# Substitutions in a minibinder against an NADH:ubiquinone oxidoreductase 30kDa subunit domain

A tyrosine on a β-strand, offering both an aromatic ring and a hydroxyl group, is the most distinctive residue of the site considered here. The target is an NADH:ubiquinone oxidoreductase 30kDa subunit domain-containing protein, possibly a single domain of it, and the binder is a helical miniprotein of 65 residues.

Target sequence: MKLRLLGKVYKKQGKAVFVKVKKKDFMKVMEKIHRKTQGRISAITGYDNGKNIELIYTFLLEKYILNVKIEINRKNPFIQSISSLFPAAEIYERENFEMLGVRFEGNKNLKKILLDKASPKTPLRKGGKI

Starting binder: MLSRREASELLQRLVSRESPAFRRLYERVKATGSPRLFRFFVRLAAVQALERGEVAEARRLAEAV

In silico complex, binder last:
Amino acid sequence: MKLRLLGKVYKKQGKAVFVKVKKKDFMKVMEKIHRKTQGRISAITGYDNGKNIELIYTFLLEKYILNVKIEINRKNPFIQSISSLFPAAEIYERENFEMLGVRFEGNKNLKKILLDKASPKTPLRKGGKI
Amino acid sequence: MLSRREASELLQRLVSRESPAFRRLYERVKATGSPRLFRFFVRLAAVQALERGEVAEARRLAEAV
């Protein structure tokens, strides 16, 4: 798979490769990865960098670990769910919904899984708002 | 596999750069011992460490999950 056709390769560290993908290309990229991973995903991690919310989708491929970064709007953070392509993504999407307030369009089970009632809402947002 | 103490020490570096809400959540991880919340933090820290080229730290964190 030619990684430069997916997006901008911005880091290689050992077997890990990091590719930044534009939101408009997100589902096309995920469909290409789906063919190579047989529907398997290792993680979705989210980070608020103060300007955008960064989501990193991690896939274990035969010879390397692919990390796909998407940056989304902090004020109205949403992106298409990939749970139809990667069933395990449903749980990771719920985690990022809870921690950062990202809405995953098409995930019908967006509800709390990590935090209790005493926890701050969306605690990984910079500024600590909600 | 990292002990709870070792993971807490590695996460301290992440916490020092974050918001007050993030720091409060870190203290709750220490207090409650929630396995899923702990794994979420460790995965985040590992990906960030690897993205920064901190290979030894990333490997230790990845082994915790």

The tyrosine is target Y47, which initially meets binder Q48 on helix 3. The same helix lays F40, L44, V47 and L50 against target residues including M99, T45, I56 and F18. All structures and binding effects described here come from computation, not measurement. Each design is made from the current lead, at first the starting binder, and compared with it.

## Design 1: Q48H/L50E/E51Y/G53I

Q48H/L50E/E51Y/G53I sharply lowers predicted affinity. In the lead, binder Q48 rests on target Y47, and L50 on target F18. Binder E51 hydrogen-bonds to target Y10 and forms a salt bridge with target K69, while loop residue G53 only grazes the surface. The variant cannot be placed reliably. Charging a nonpolar contact and removing a salt bridge are plausible causes, though neither is isolated. The lead stands.

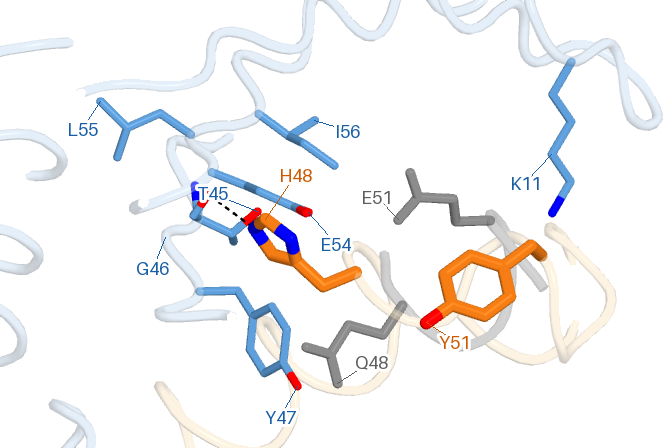
E51Y and Q48H near target Y47, E54 and I56, with old side chains gray, new ones orange and target residues blue. Here and below, any dashes link polar atoms that lie close in one sampled model; the discussion ignores those that don't recur across predictions.

## Design 2: F41V/L44V

Predicted binding after F41V/L44V is about the same. On binder helix 3, position 41 has no consistent target contact with either side chain, and V44 meets target T45 as leucine does. A smaller nonpolar residue seems adequate at 44, but the pair is not adopted.

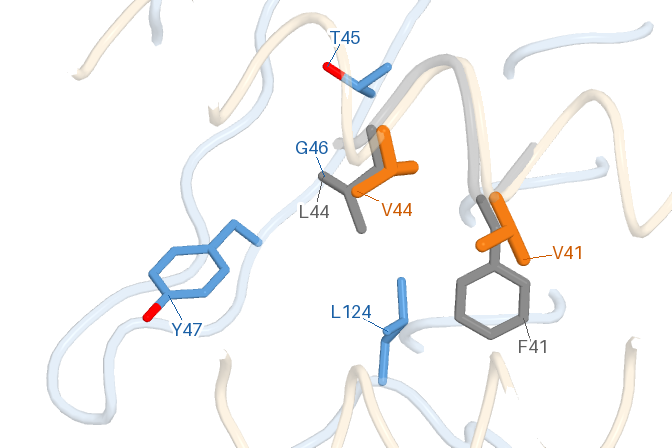
L44V and F41V with target T45, G46, Y47 and L124.

## Design 3: F22L/R24A/E51K

The computed verdict on F22L/R24A/E51K is much worse binding. Binder F22 and R24, on helix 2, have little or no target contact in the lead, whereas E51 pairs with target K69. Lysine at 51 would turn that attraction into repulsion, although no dependable model of the variant is available to show it. The lead is unchanged.

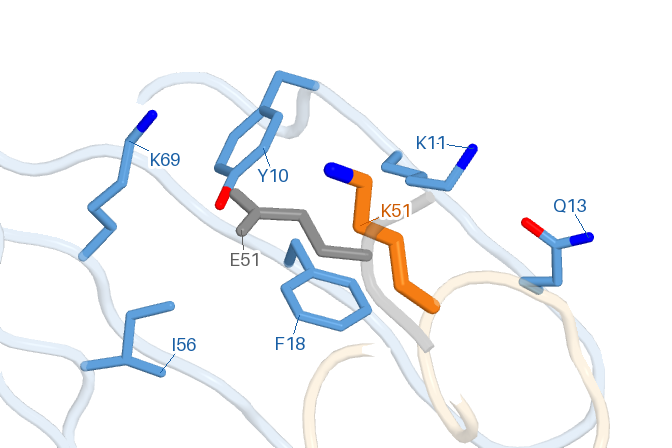
E51K with target Y10, F18 and K69.

## Design 4: R36A/F40H/R43Q/V47A

If the binder takes on R36A/F40H/R43Q/V47A, its engagement is predicted to be severely impaired. Along the lead's helix 3, R36 lies against target I113 and L114, F40 against target E95, M99, L114 and L124, and V47 against target I56; R43 makes only glancing contact. The variant has no convincing bound arrangement, perhaps because so much packing surface shrinks or turns polar at once. It is dropped.

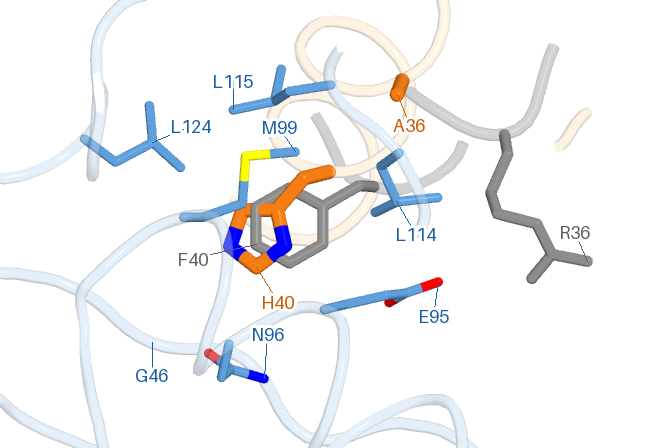
F40H and R36A with target E95, M99, L114 and L124.

## Design 5: L37A

L37A is classed as affinity-enhancing in the prediction. Binder L37, on helix 3, contacts target M99, L114 and L115, and alanine keeps only M99. The binder shifts, however, bringing its F22 and L25 onto target Y47 and L25 onto target L124. Its E51 also no longer sits close to the like-charged target E54. The leucine may have been propping the binder away from a better fit. This design becomes the current lead.

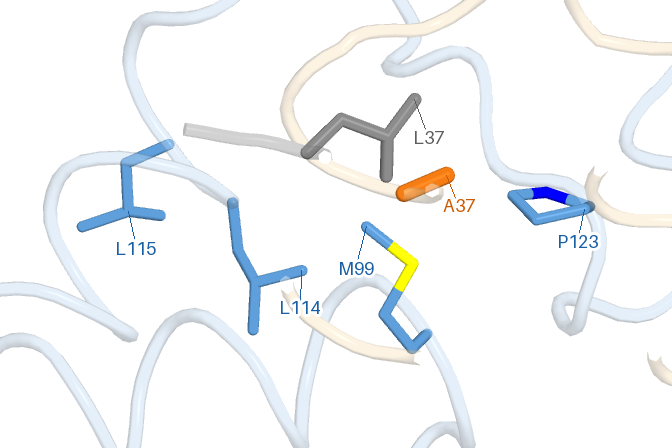
L37A with target M99, L114, L115 and P123.

## Design 6: F22V/V29W/R36V/R43S

Against the current lead, F22V/V29W/R36V/R43S ranks far lower for predicted binding. In the shifted lead, binder F22 touches target Y47 and R43 forms a salt bridge with target E95, while V29 and R36 lack stable partners. Losing the ring and the charge pair could explain the result, but the variant's placement is too uncertain to tell. It is set aside.

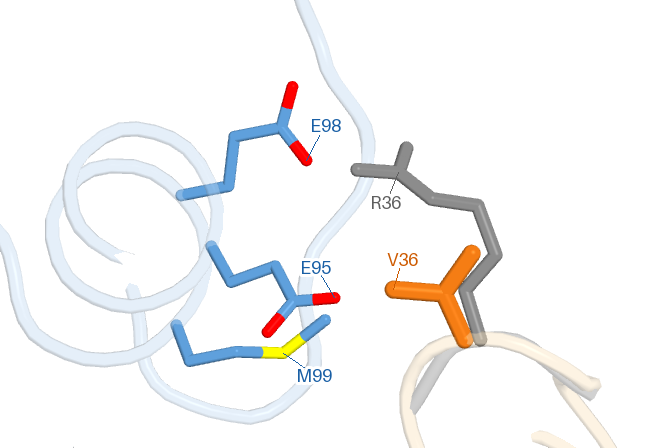
R36V with target E95, E98 and M99, the variant overlaid on the earlier design's pose.

## Design 7: R28N

R28N leaves predicted affinity essentially unchanged. Binder R28, on helix 2, hydrogen-bonds to the backbone of target P123, which the shorter asparagine scarcely reaches. That bond appears to contribute little here. The lead keeps R28.

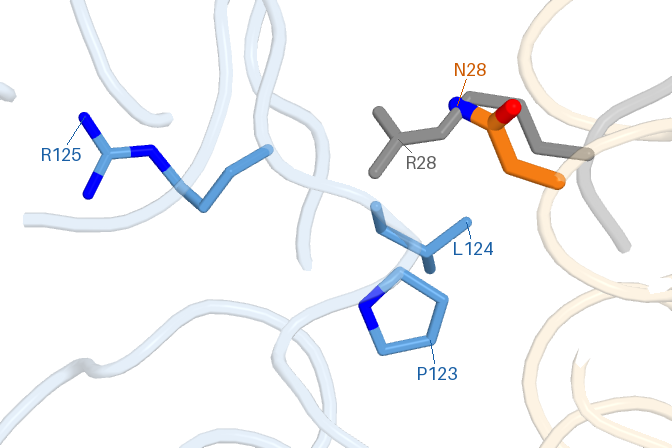
R28N with target P123, L124 and R125.

## Design 8: R36N/L44A/E51F

Modelled binding after R36N/L44A/E51F is far weaker. Binder R36 has no regular partner in the lead, but L44 spans target T45, G46 and Y47, a stretch that alanine would cover poorly. Phenylalanine at binder position 51 cannot reproduce the polar bonds to target Y10 and K69. Either loss may matter, and no reliable complex emerges. The lead stands.

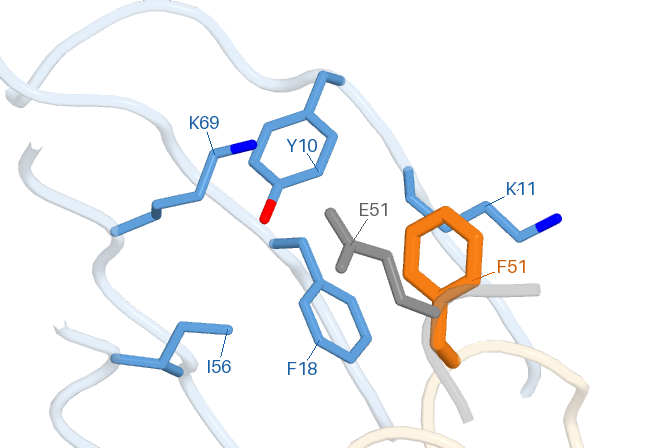
E51F with target Y10, F18 and K69.

## Design 9: T32W/L44D/E51N

For T32W/L44D/E51N, the predicted verdict is greatly worsened binding. The substitutions enlarge binder T32, which lies against target P123, put a charge at the packing position 44, and remove the charge that pairs with target K69. Each could be costly, and the variant yields no trustworthy pose to distinguish them. None is retained.

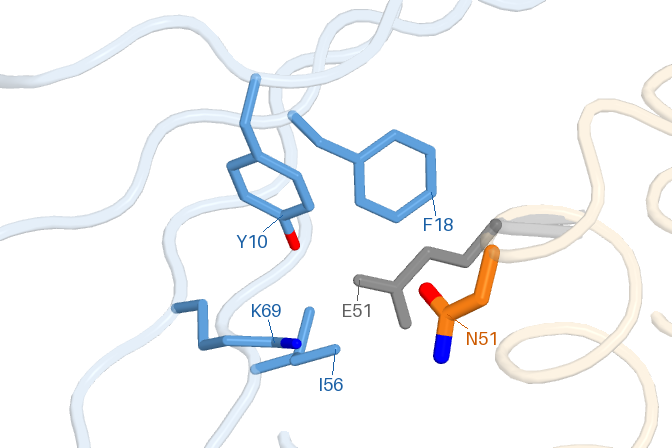
E51N with target Y10, F18, I56 and K69, the variant overlaid on the earlier design's pose.

## Design 10: R28W

With R28W, engagement of the target is expected to be impaired. Tryptophan trades the hydrogen bond to target P123 for packing against target L115, S119, P120 and P123. The binder moves, and its L25, T32 and A37 lose contact with target Y47, P123 and M99, respectively. The large ring seems to gain local contacts at the expense of the wider fit, and the lead is unchanged.

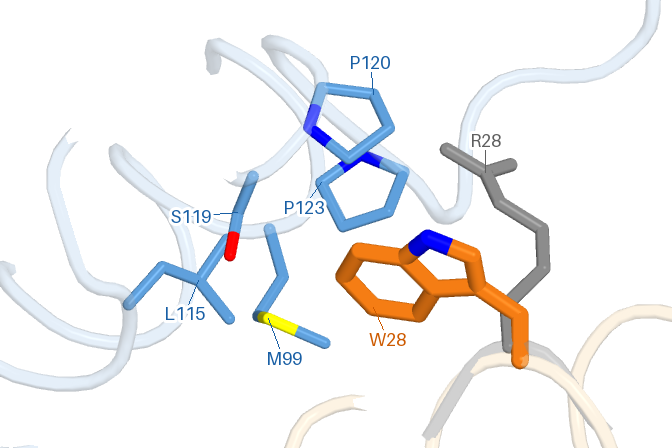
R28W with target L115, S119, P120 and P123, the old binder overlaid on the new pose.

## Design 11: S19D/R24E

The prediction classes S19D/R24E as affinity-enhancing. Binder loop position 19 brushes target Y47 before and after, and position 24 goes from no consistent contact to grazing target G127. These contacts do not explain the gain, though added negative charge may suit the target loop bearing R125 and K126. Both substitutions enter the lead.

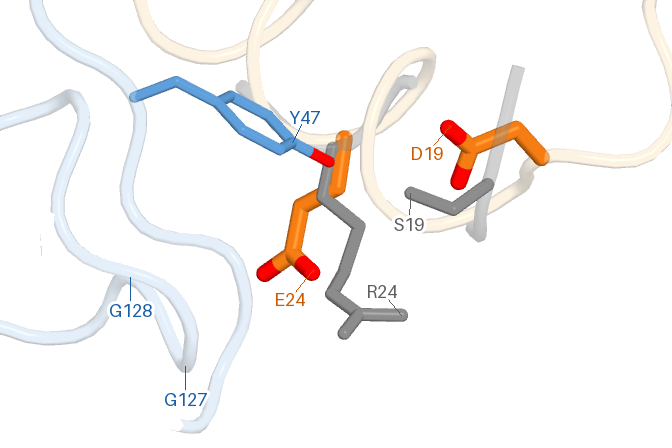
S19D and R24E with target Y47, G127 and G128, the old binder overlaid on the new pose.

## Design 12: E18Q/L25M/Y26F/Q48K

Compared with the current lead, E18Q/L25M/Y26F/Q48K ranks higher for predicted binding. Binder Q48, by now only skimming target Y47, becomes a lysine that forms a salt bridge with target E54, despite the nearby positive target K69. Binder M25 keeps leucine's contacts with target Y47 and L124, positions 18 and 26 remain without stable contacts, and D19 gains a hydrogen bond to target Y47. The new charge pair is a plausible contributor but is not tested alone. All four substitutions are carried forward.

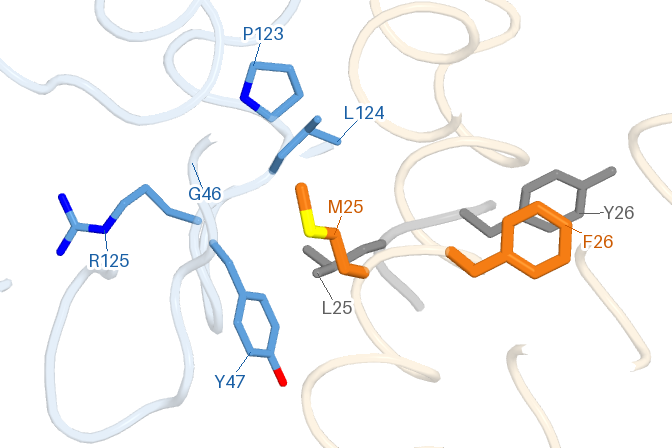
L25M and Y26F with target Y47, P123 and L124.

## Design 13: R36K/A37L/G53P

R36K/A37L/G53P greatly lowers computed affinity. Binder R36 now forms a salt bridge with target E98, which lysine gives up to lie against target L114. Leucine at 37 touches target L124 as well as M99, loop position 53 stays marginal, and binder L50 loses target A16. Restored bulk at 37 is suspect given design 5, but the lost salt bridge or a stiffer loop may also count. The lead stands.

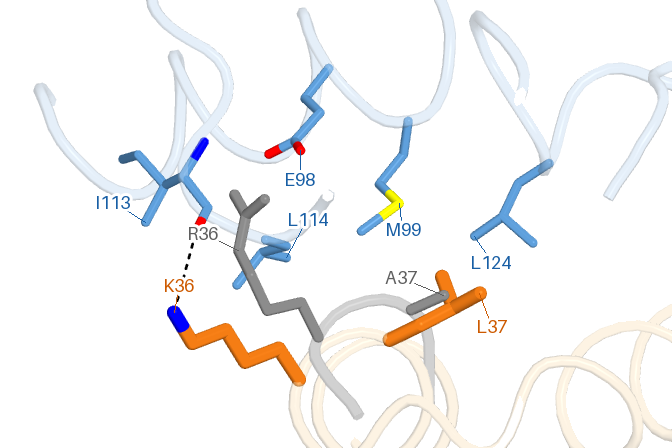
A37L and R36K with target E98, M99, L114 and L124.

## Design 14: A21P/M25R

Predicted binding after A21P/M25R is weaker. On binder helix 2, A21 contacts target Y47 and N49, whereas proline here holds neither. Binder R25 still meets target Y47 and L124, and adds packing with target K126 and a hydrogen bond to the backbone of target D48. Meanwhile, binder L44 loses target G46. A long cation beside a lysine may fit poorly despite its extra contacts. The pair is not kept.

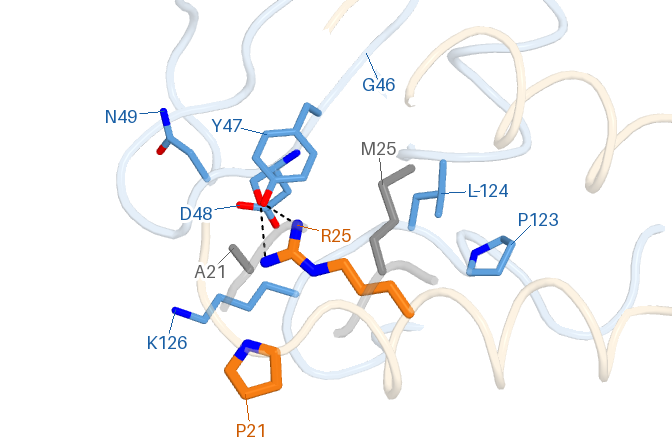
M25R and A21P with target Y47, D48, N49, L124 and K126.

## Design 15: A7L/S16A/A21P

The computed verdict on A7L/S16A/A21P is improved binding. Binder positions 7 and 16, on helix 1, have no lasting target contact before or after. P21 this time preserves alanine's contacts with target Y47 and N49, while binder D19 loses its hydrogen bond to Y47. The contacts do not account for the gain; proline may steady the start of helix 2, or helix 1 may be better stabilized. The result also points to M25R as the likelier liability in design 14. All three substitutions join the lead.

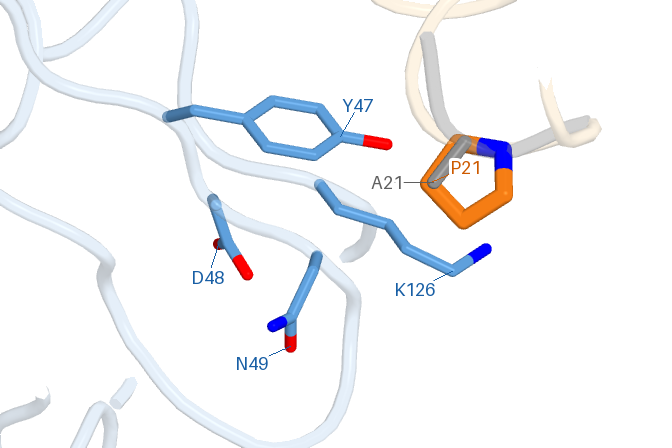
A21P with target Y47, D48, N49 and K126.

## Design 16: F22M

If the binder takes on F22M, its engagement is predicted to be roughly preserved. Methionine retains both the packing and the backbone hydrogen bond with target Y47, and binder K48 gains a contact with that tyrosine. An aromatic ring thus seems unnecessary at 22. The lead keeps F22.

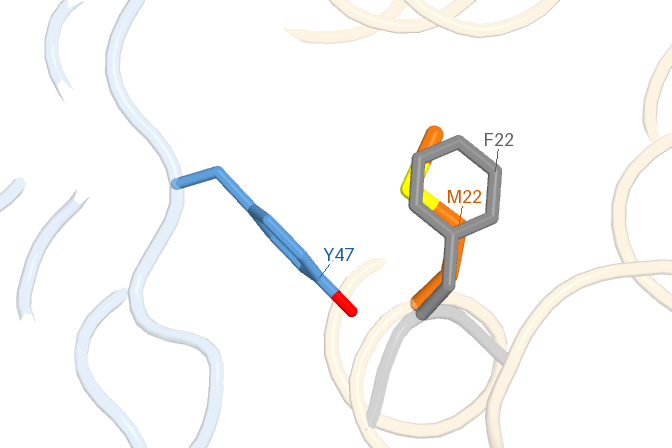
F22M with target Y47.

## Design 17: D19S/R43L/V47N

D19S/R43L/V47N is classed as strongly affinity-reducing in the prediction. Binder position 19 loses its faint contact with target Y47, L43 cannot keep the salt bridge to target E95, and N47 exchanges packing against target I56 for a hydrogen bond to target T45. Binder F40 and K48 gain contacts, but helix 2 loosens: P21 leaves target Y47, F22 loses its hydrogen bond to it, and E24 loses a salt bridge with target K126. The gains apparently fail to offset these losses, and the design is dropped.

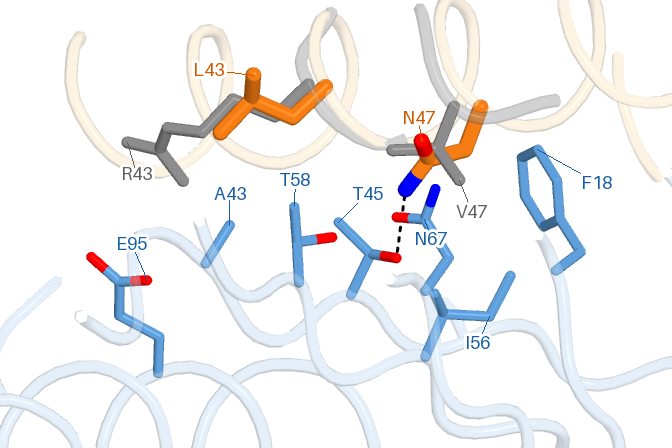
V47N and R43L with target T45, I56 and E95.

## The resulting binder

The best design overall is design 15, whose predicted binding is far better than that of the start and whose interface is modelled with confidence. It carries A7L/S16A/E18Q/S19D/A21P/R24E/L25M/Y26F/L37A/Q48K.

Final sequence: MLSRRELSELLQRLVARQDPPFREMFERVKATGSPRAFRFFVRLAAVKALERGEVAEARRLAEAV

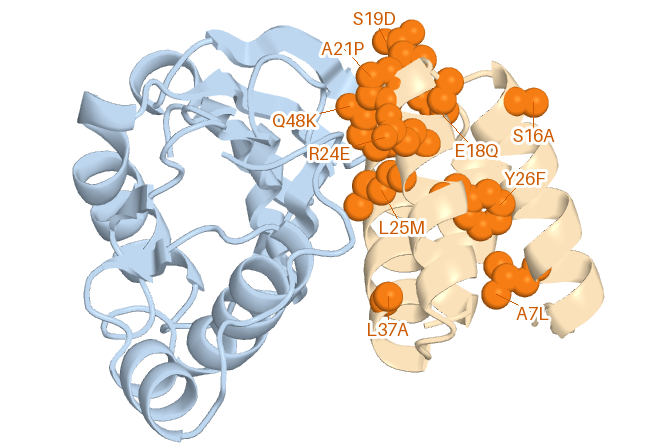
The whole final complex, with the target pale blue, the binder pale orange and side chains that differ from the start as orange spheres.

## What the target wants from a binder

The predictions favor a nonpolar stripe along binder helix 3, with F40 among target M99, L100 and L124, L44 across target T45 to Y47, V47 on target I56, and L50 on target A16 and F18. Valine appears tolerable at binder position 44 in the starting pose. At 37, alanine is favored over leucine, the only gain traced to a single substitution. On binder helix 2, P21, phenylalanine or methionine at 22, and a nonpolar residue such as methionine at 25 gather around target Y47.

Complementary charges border this packing: binder E24, R36, R43, K48 and E51 pair with target K126, E98, E95, E54 and K69, respectively. Every design that replaces binder R36, R43 or E51 is predicted to bind far worse, although each includes other substitutions. The predictions therefore favor keeping these charges, and avoiding polar residues in the helix 3 stripe, leucine at 37, tryptophan at 28 and probably arginine at 25. Extra contacts from a larger side chain seem of little use when they unseat the rest of the binder.